Client: The target is the ferredoxin subunit of bacterial 3-phenylpropionate/cinnamic acid dioxygenase.

Target sequence: MAWVRACGASEIKPGEAARIDADPPVAVFNVDGEFLATSDTCTHEESSLADGYVDGAQVECAWHFAKFCLRTGRALSLPATEDLTTYRVRVADDAVFVDI

Starting binder: SERELRREARRIAEEGERRGLPKPVRKIFEKFAEGRIPVARFEYILERFLERERARGNERVVRILEEMLRRLRRSR

A model of the two together, with the target as the first chain:
């Protein structure tokens, strides 16, 4: 496990997200100034949660409309059957770091 | 034609930020324009977006989605 610089904190506006090219891919979300990180892949390789509908601390996949809690990773609705992995996040020097 | 539909989707995606389209909407239009989403799947996704944007009161986005759905349905 290692802290990876994901992006500048200002690069993700509140209510938005960015995909981090890790293996597996990680998504970083800005929830009203709080940064949260989860696995980026929903159920298909083309389905990026960073491109989903973000509503508070929840995200909905745009392909299958499965909802997930960003704080716990818990799958909140079908068709999702597996929880997301969550990652620790730290903000330092106007940059977002994720413990991958 | 499907080609014309995908070309229109490209124009909408390119203008998306100026038109106020949410990121998930812009990304789906981009993928459809690139041929990565079948027409039937795109139609289904747009119907779900429409429900969401109506609930949010985003009339401009709703009109864009309704027009694209209308074109999709006419091209069958």
């Amino acid at each position: 496990m290692a802290w990876v610089r994901a992006c500048g904190a200002s690069e993700i506006k509140p209510g938005e997200a960015a995909r981090i090219d890790a293996d597996p891919p990680v998504a970083v979300f800005n929830v009203d100034g709080e940064f949260l990180a989860t696995s980026d892949t929903c159920t298909h390789e083309e389905s990026s949660l960073a491109d989903g509908y973000v509503d508070g601390a929840q995200v909905e996949c745009a392909w299958h409309f499965a909802k997930f809690c960003l704080r716990t990773g818990r799958a909140l609705s079908l068709p999702a059957t597996e929880d997301l992995t969550t990652y620790r996040v730290r903000v330092a020097d106007d940059a977002v770091f994720v413990d991958i | 034609s499907e080609r014309e539909l995908r070309r229109e989707a490209r124009r909408i995606a390119e203008e998306g930020e100026r038109r106020g389209l949410p990121k998930p909407v812009r990304k789906i239009f981009e993928k459809f324009a690139e041929g990565r989403i079948p027409v039937a799947r795109f139609e289904y996704i747009l119907e779900r977006f429409l429900e969401r944007e109506r609930a949010r009161g985003n009339e401009r986005v709703v009109r864009i989605l309704e027009e694209m759905l209308r074109r999709l349905r006419r091209s069958r």

Consultant: Every structure and every shift in binding here is a computer prediction, not a measurement.

Client: Does R41Y reduce the binder's affinity for the target?

Consultant: Yes, predicted affinity decreases, so the starting design stays. Binder R41, on helix 3, rests against target W63 and hydrogen-bonds to its backbone. With tyrosine there, the binder has no reliable predicted placement, so what the ring does instead is unclear.

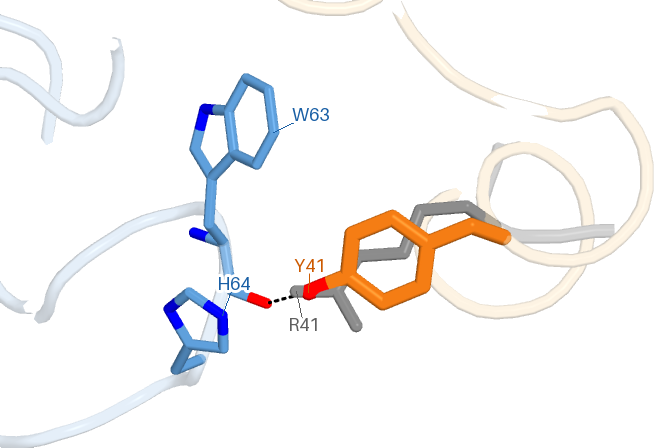
R41Y beside target W63 and H64, with the old side chain gray, the new one orange and target residues blue. Here and below, any dashes link polar atoms that lie close in one sampled model; the text counts only contacts that most of the models share.

Client: For binding, is V25Q+R36K+R41Y an upgrade or a downgrade?

Consultant: A predicted upgrade, and all three changes carry forward. On helix 2, binder V25 only grazes target Y53, whereas glutamine's amide hydrogen-bonds to it. Binder Y41 keeps the bond to target W63's backbone, and loop position 36 remains marginal. Since R41Y alone hurts, its companions probably compensate, though their contributions can't be separated.

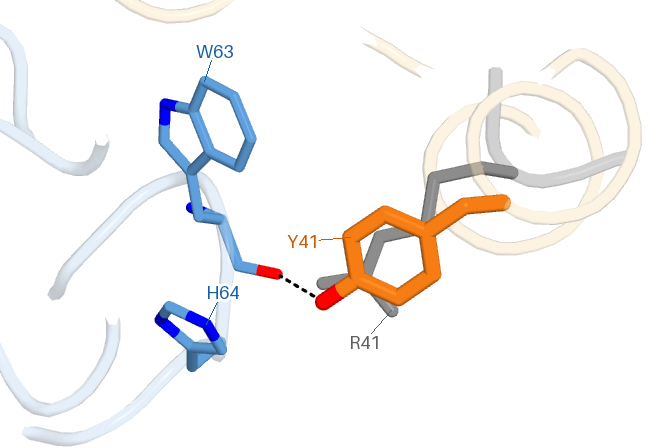
R41Y with target W63 and H64.

Client: Should I expect Y41F+R48L to leave binding intact, or change it?

Consultant: Expect a large change for the worse, with no dependable docking. Phenylalanine lacks the hydroxyl that likely links binder Y41 to target W63's backbone, and leucine is shorter than binder R48, which lies against target F65. Either loss on helix 3 could be responsible.

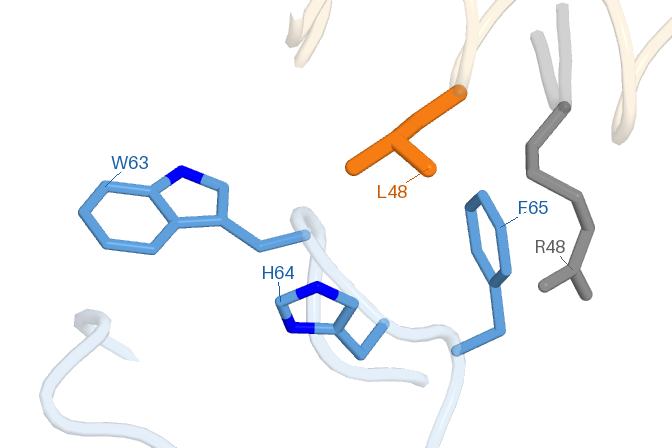
R48L near target W63, H64 and F65.

Client: Is K31F+K36T+Y41L a stronger binder than the best design so far?

Consultant: No, it is predicted to be far weaker, and its placement is uncertain. Beforehand, binder K31 on helix 2 leans on target W63, and binder Y41 bonds to that residue's backbone. Leucine's side chain cannot make that bond, and removing two lysines near target E46 may also cost electrostatic attraction.

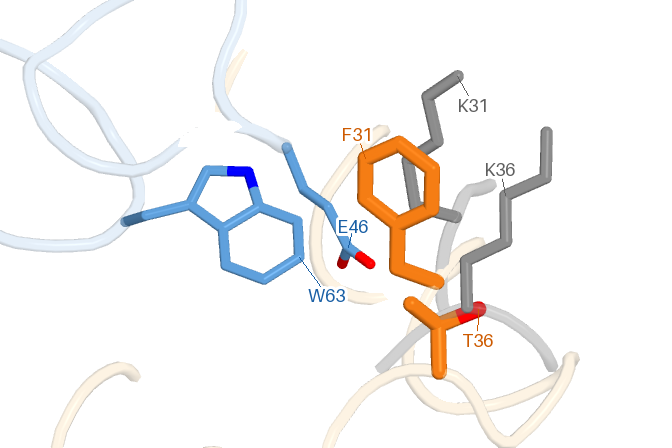
K31F+K36T beside target E46 and W63.

Client: Predict the consequence of K31E+R48K+F49K+R52Q for target engagement.

Consultant: Probably much weaker engagement; no convincing complex is predicted. The candidate gives up binder F49's ring against target Y53 and F65, and binder R52's salt bridge to target E60. Charged lysine likely fits poorly between those rings, but any of the four changes could contribute.

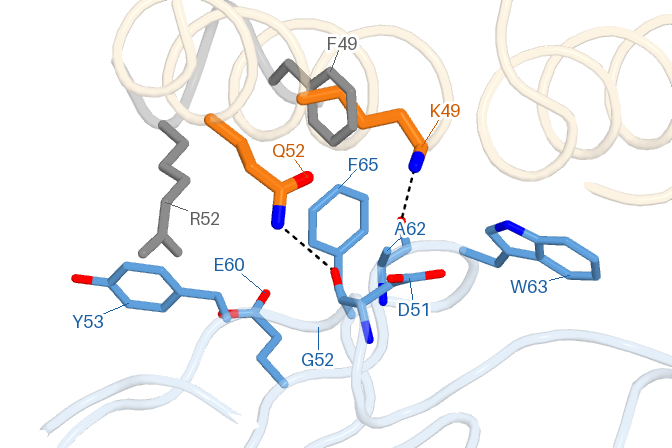
F49K+R52Q among target residues including Y53, E60 and F65.

Client: Does I45V reduce affinity?

Consultant: Yes, computed affinity falls sharply, so isoleucine stays. Either side chain at this helix 3 position only brushes target A62, W63 and F65, but binder I28 loses its contact with target A62. Removing a methyl group may shift nearby packing, although the contacts hardly explain so large a drop.

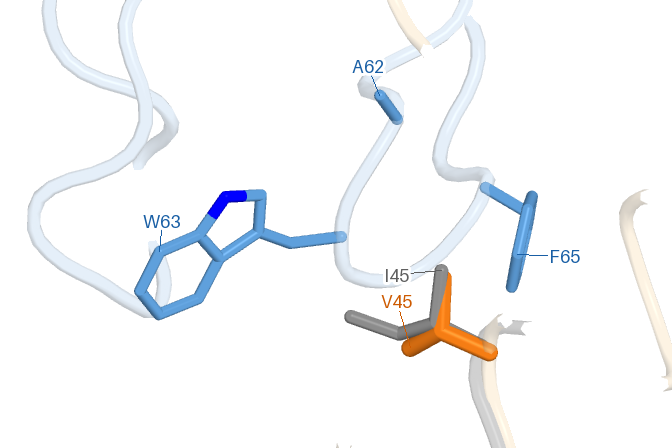
I45V near target A62, W63 and F65.

Client: Is P24D+Y41F+R52P an upgrade or a downgrade for binding?

Consultant: A large predicted downgrade, without a trustworthy bound structure. Binder P24, on helix 2, nestles against target D51, G52 and Y53, so aspartate may be repelled by that acidic neighbor. Proline at binder position 52 removes the charge that pairs with target E60 and could distort helix 3. Binder Y41's hydroxyl goes too.

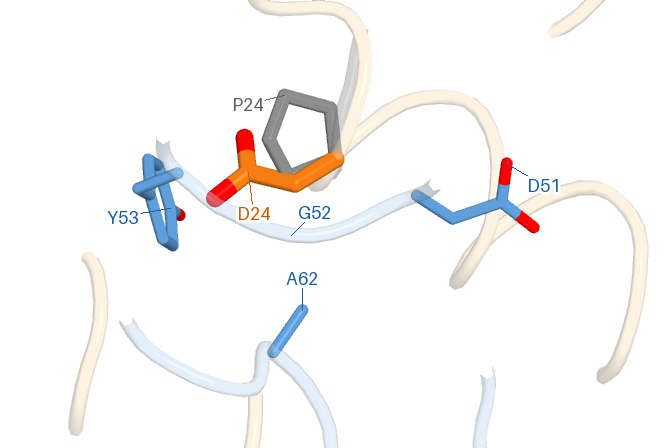
P24D, overlaid on the earlier design's pose, with target D51, G52, Y53 and A62.

Client: Does F49H bind more strongly than the best design so far?

Consultant: Yes, it is predicted to, and it is kept. On helix 3, histidine preserves phenylalanine's packing against target Y53 and F65 while adding hydrogen bonds to target Y53 and the backbone of target A62. A ring with polar atoms seems to suit this mixed surface. Binder Y41 also trades its backbone bond for one to target H64 and settles against target W63.

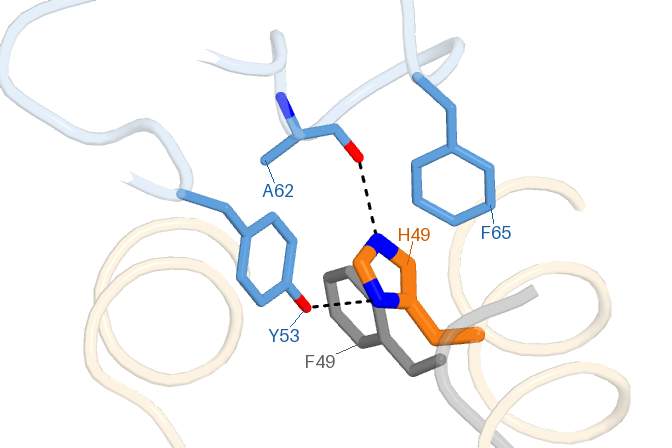
F49H with target Y53, A62 and F65.

Client: What do you predict P24V does to target engagement?

Consultant: Probably much weaker engagement, so proline stays. Valine retains contact with target G52 and Y53 but exchanges target D51 for A62, while binder I28 comes away from target A62 and W63. Proline's rigid ring may help seat helix 2 in a way that a similarly sized hydrophobic residue cannot.

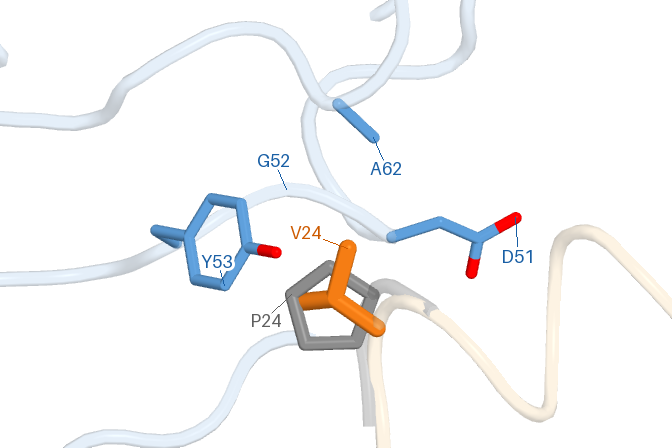
P24V beside target D51, G52, Y53 and A62.

Client: Does K23A lower the binder's affinity?

Consultant: No, predicted affinity holds about steady. Binder K23, on helix 2, hydrogen-bonds to the backbone of target A17 and A50, whereas alanine makes no lasting contact. Those bonds apparently add little, perhaps because water can replace them. With no gain, lysine stays.

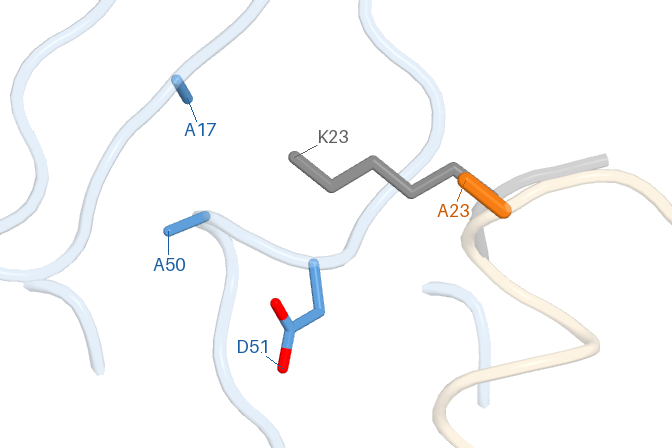
K23A near target A17, A50 and D51.

Client: Would P24M+R48M+H49F+R52V upgrade or downgrade binding?

Consultant: It is a steep predicted downgrade, and the binder finds no settled position. It surrenders its proline against target D51, G52 and Y53, histidine's hydrogen bonds, and the salt bridge to target E60, while also altering a contact with target F65. The blame can't be assigned to one change.

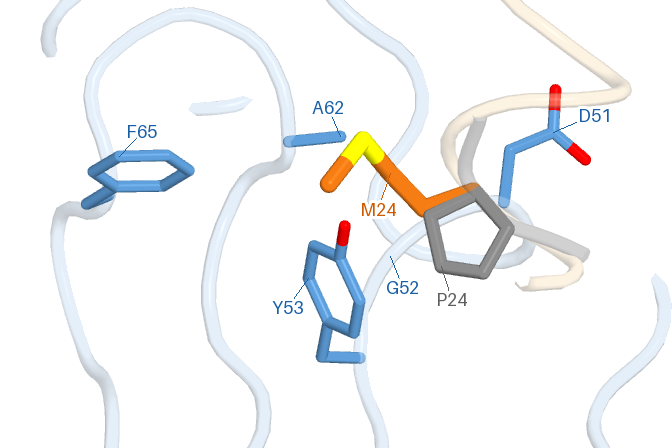
P24M, superimposed on the earlier design's pose, with target residues including D51, G52 and Y53.

Client: Should I expect P38E to leave binding as it is?

Consultant: Expect a change for the better, and it carries forward. Neither residue at this binder loop position touches the target steadily, and the only contact difference is that binder K23 loses its bond to target A17. The contacts don't explain the gain; altered loop flexibility or charge is a possibility.

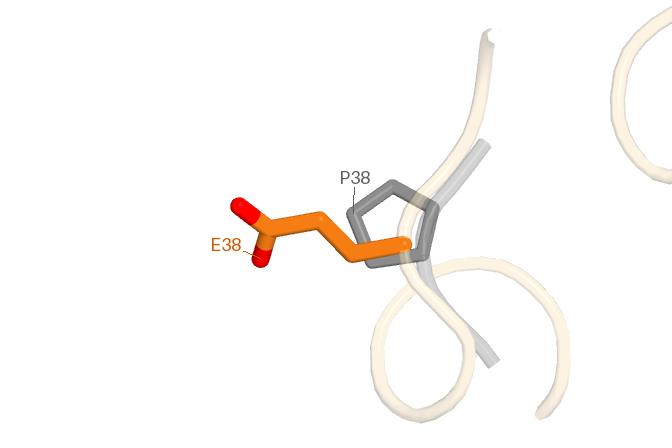
P38E, with no target residue close enough to draw.

Client: On this background, is I45V stronger than the best design so far?

Consultant: No, modelled binding is weaker, and the candidate is dropped. Both side chains lie against target W63, but binder R52 slips off target F65, again hinting at an indirect packing effect. Binder K23 gains contacts, including a salt bridge to target D51, which apparently don't compensate.

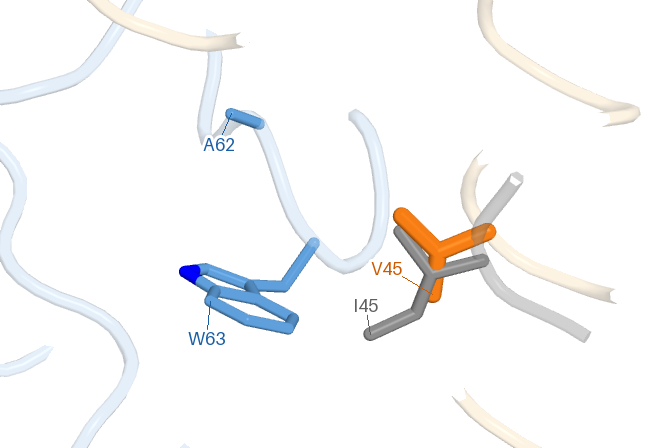
I45V beside target A62 and W63.

Client: Predict how I37Y affects engagement.

Consultant: Engagement is expected to be far weaker. Tyrosine in this binder loop still meets target W63, as isoleucine does, but binder I28 leaves target A62 and binder Y41 loses its bond to target H64. The bulkier ring may displace its neighbors, and extra contacts from binder K23 again bring no rescue.

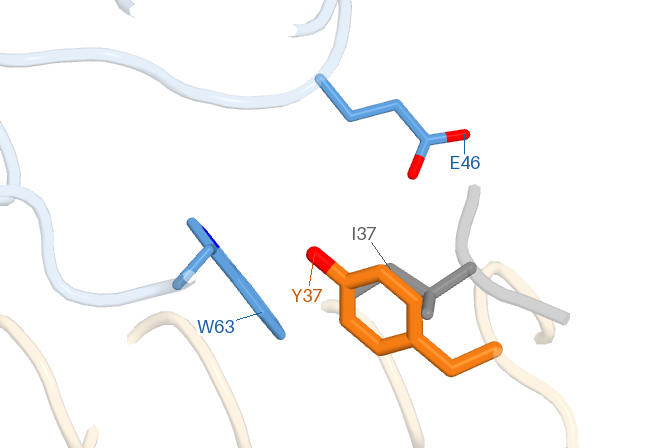
I37Y with target E46 and W63.

Client: Does P22W reduce affinity for the target?

Consultant: Yes, predicted affinity drops greatly, and no clear binding arrangement emerges. Binder P22, in the loop before helix 2, only skims target Y53, so lost contact explains little. Proline may shape that turn, or tryptophan may be too large for it.

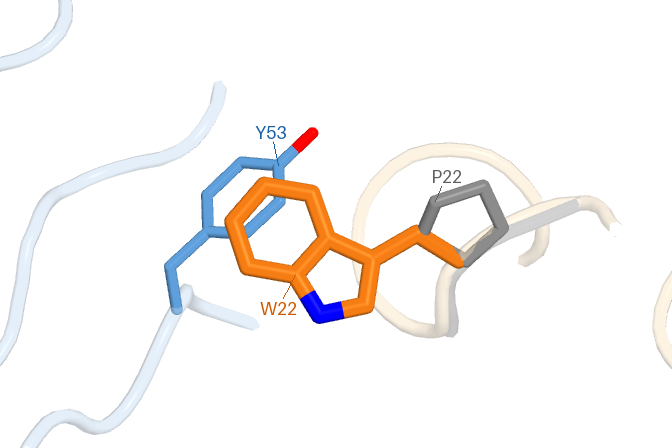
P22W, placed on the earlier design's pose, near target Y53.

Client: For binding, is P24Q+Q25Y+R48T a step up or down?

Consultant: A long step down in the predictions, with the complex too uncertain to read. The binder loses its proline against target D51, G52 and Y53, and the amide that bonds to target Y53. Threonine may also be too short to reach target F65 as arginine does.

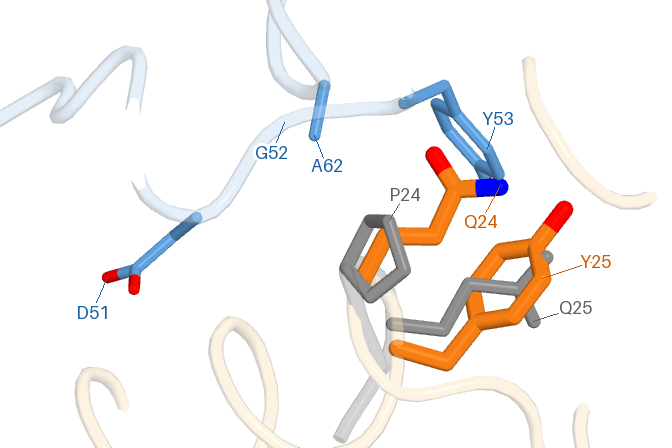
P24Q+Q25Y, overlaid on the earlier design's pose, with target D51, G52, Y53 and A62.

Client: Will Y44L+I45V+R48M+R71E leave binding intact, or change it?

Consultant: Predicted binding improves, and all four changes are kept. Binder M48 lies against target H64 as well as F65, plausibly because flexible, nonpolar methionine fits along rings. Binder V45 still meets target W63, though binder Y41 loses its bond to target H64. Binder positions 44, on helix 3, and 71, on helix 4, have no stable target contact before or after. I45V hurts alone, so it may simply be tolerated in this company; no single change can claim the gain.

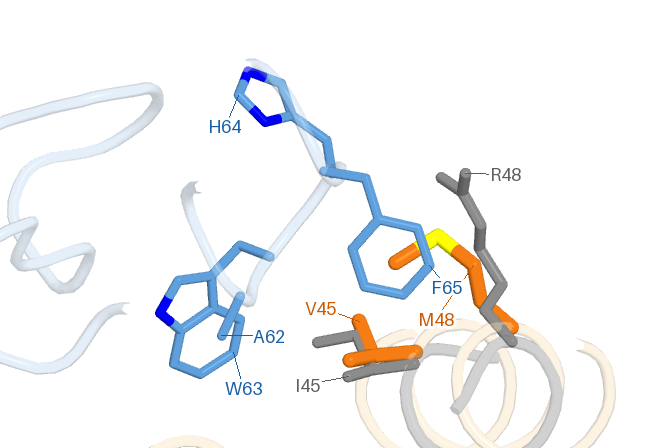
R48M+I45V with target A62, W63, H64 and F65.

Client: Is I37V+V45I+M48R+H49M a stronger binder than the best design so far?

Consultant: No, it is computed to be much weaker. Binder M49 merely grazes target Y53, forfeiting histidine's hydrogen bonds and packing, and arginine at binder position 48 keeps target F65 but loses H64. Binder positions 37 and 45 still meet target W63. Losing histidine is the likeliest cause, though it isn't isolated.

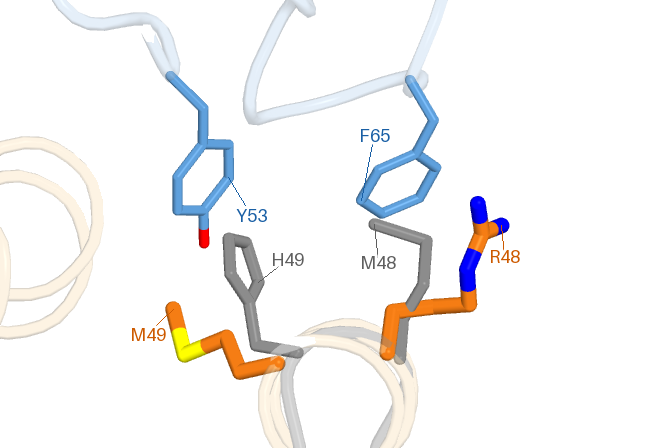
M48R+H49M near target Y53 and F65, with the old binder overlaid on the new pose.

Client: Predict the consequence of I37V+V62I for engagement.

Consultant: The prediction is stronger engagement, and both changes are adopted. Binder V37 keeps the loop's contact with target W63 using a smaller side chain, while binder position 62, on helix 4, has no steady contact either way. The contacts don't reveal which change helps, or why.

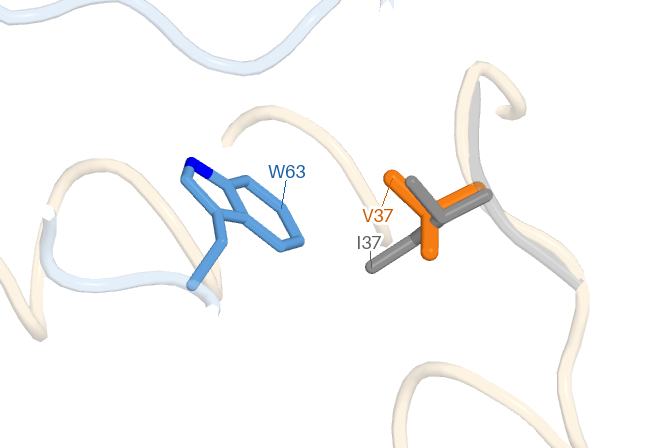
I37V beside target W63.

Client: Which design is best overall?

Consultant: That last candidate, which is predicted to bind far better than the start, with a confidently modelled interface. It carries V25Q+R36K+I37V+P38E+R41Y+Y44L+I45V+R48M+F49H+V62I+R71E.

Final binder: SERELRREARRIAEEGERRGLPKPQRKIFEKFAEGKVEVAYFELVLEMHLERERARGNERVIRILEEMLRELRRSR

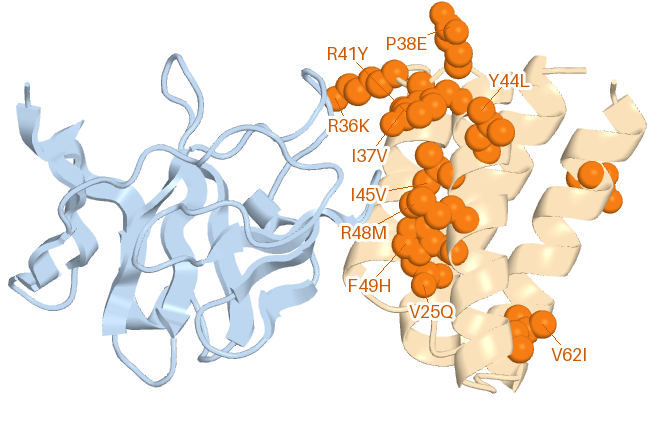
The whole final complex, with the target pale blue, the binder pale orange and side chains that differ from the start as orange spheres.

Client: What does this target want from a binder?

Consultant: The predictions favor close packing around the target's aromatic residues, supported by well-placed polar groups. Target W63 is surrounded by binder I28, K31, V37, Y41 and V45, with a compact, branched side chain preferred at 37. Binder position 49 does best as histidine, which packs against target Y53, A62 and F65 while forming hydrogen bonds. Binder Q25 also bonds to target Y53, M48 covers target H64 and F65, and P24 fits against target D51, G52 and Y53. Positive charges at binder K31 and R52 pair with target E46 and E60, respectively, although neither is tested alone.

The predictions disfavor replacing binder P24, putting tryptophan at 22 or tyrosine at 37, and combinations that strip the ring from 49 or the charge from 52. Binder positions 41 and 45 need judging in context, since R41Y and I45V hurt alone yet belong to improved combinations. Extra bonds from binder K23 appear to be worth little.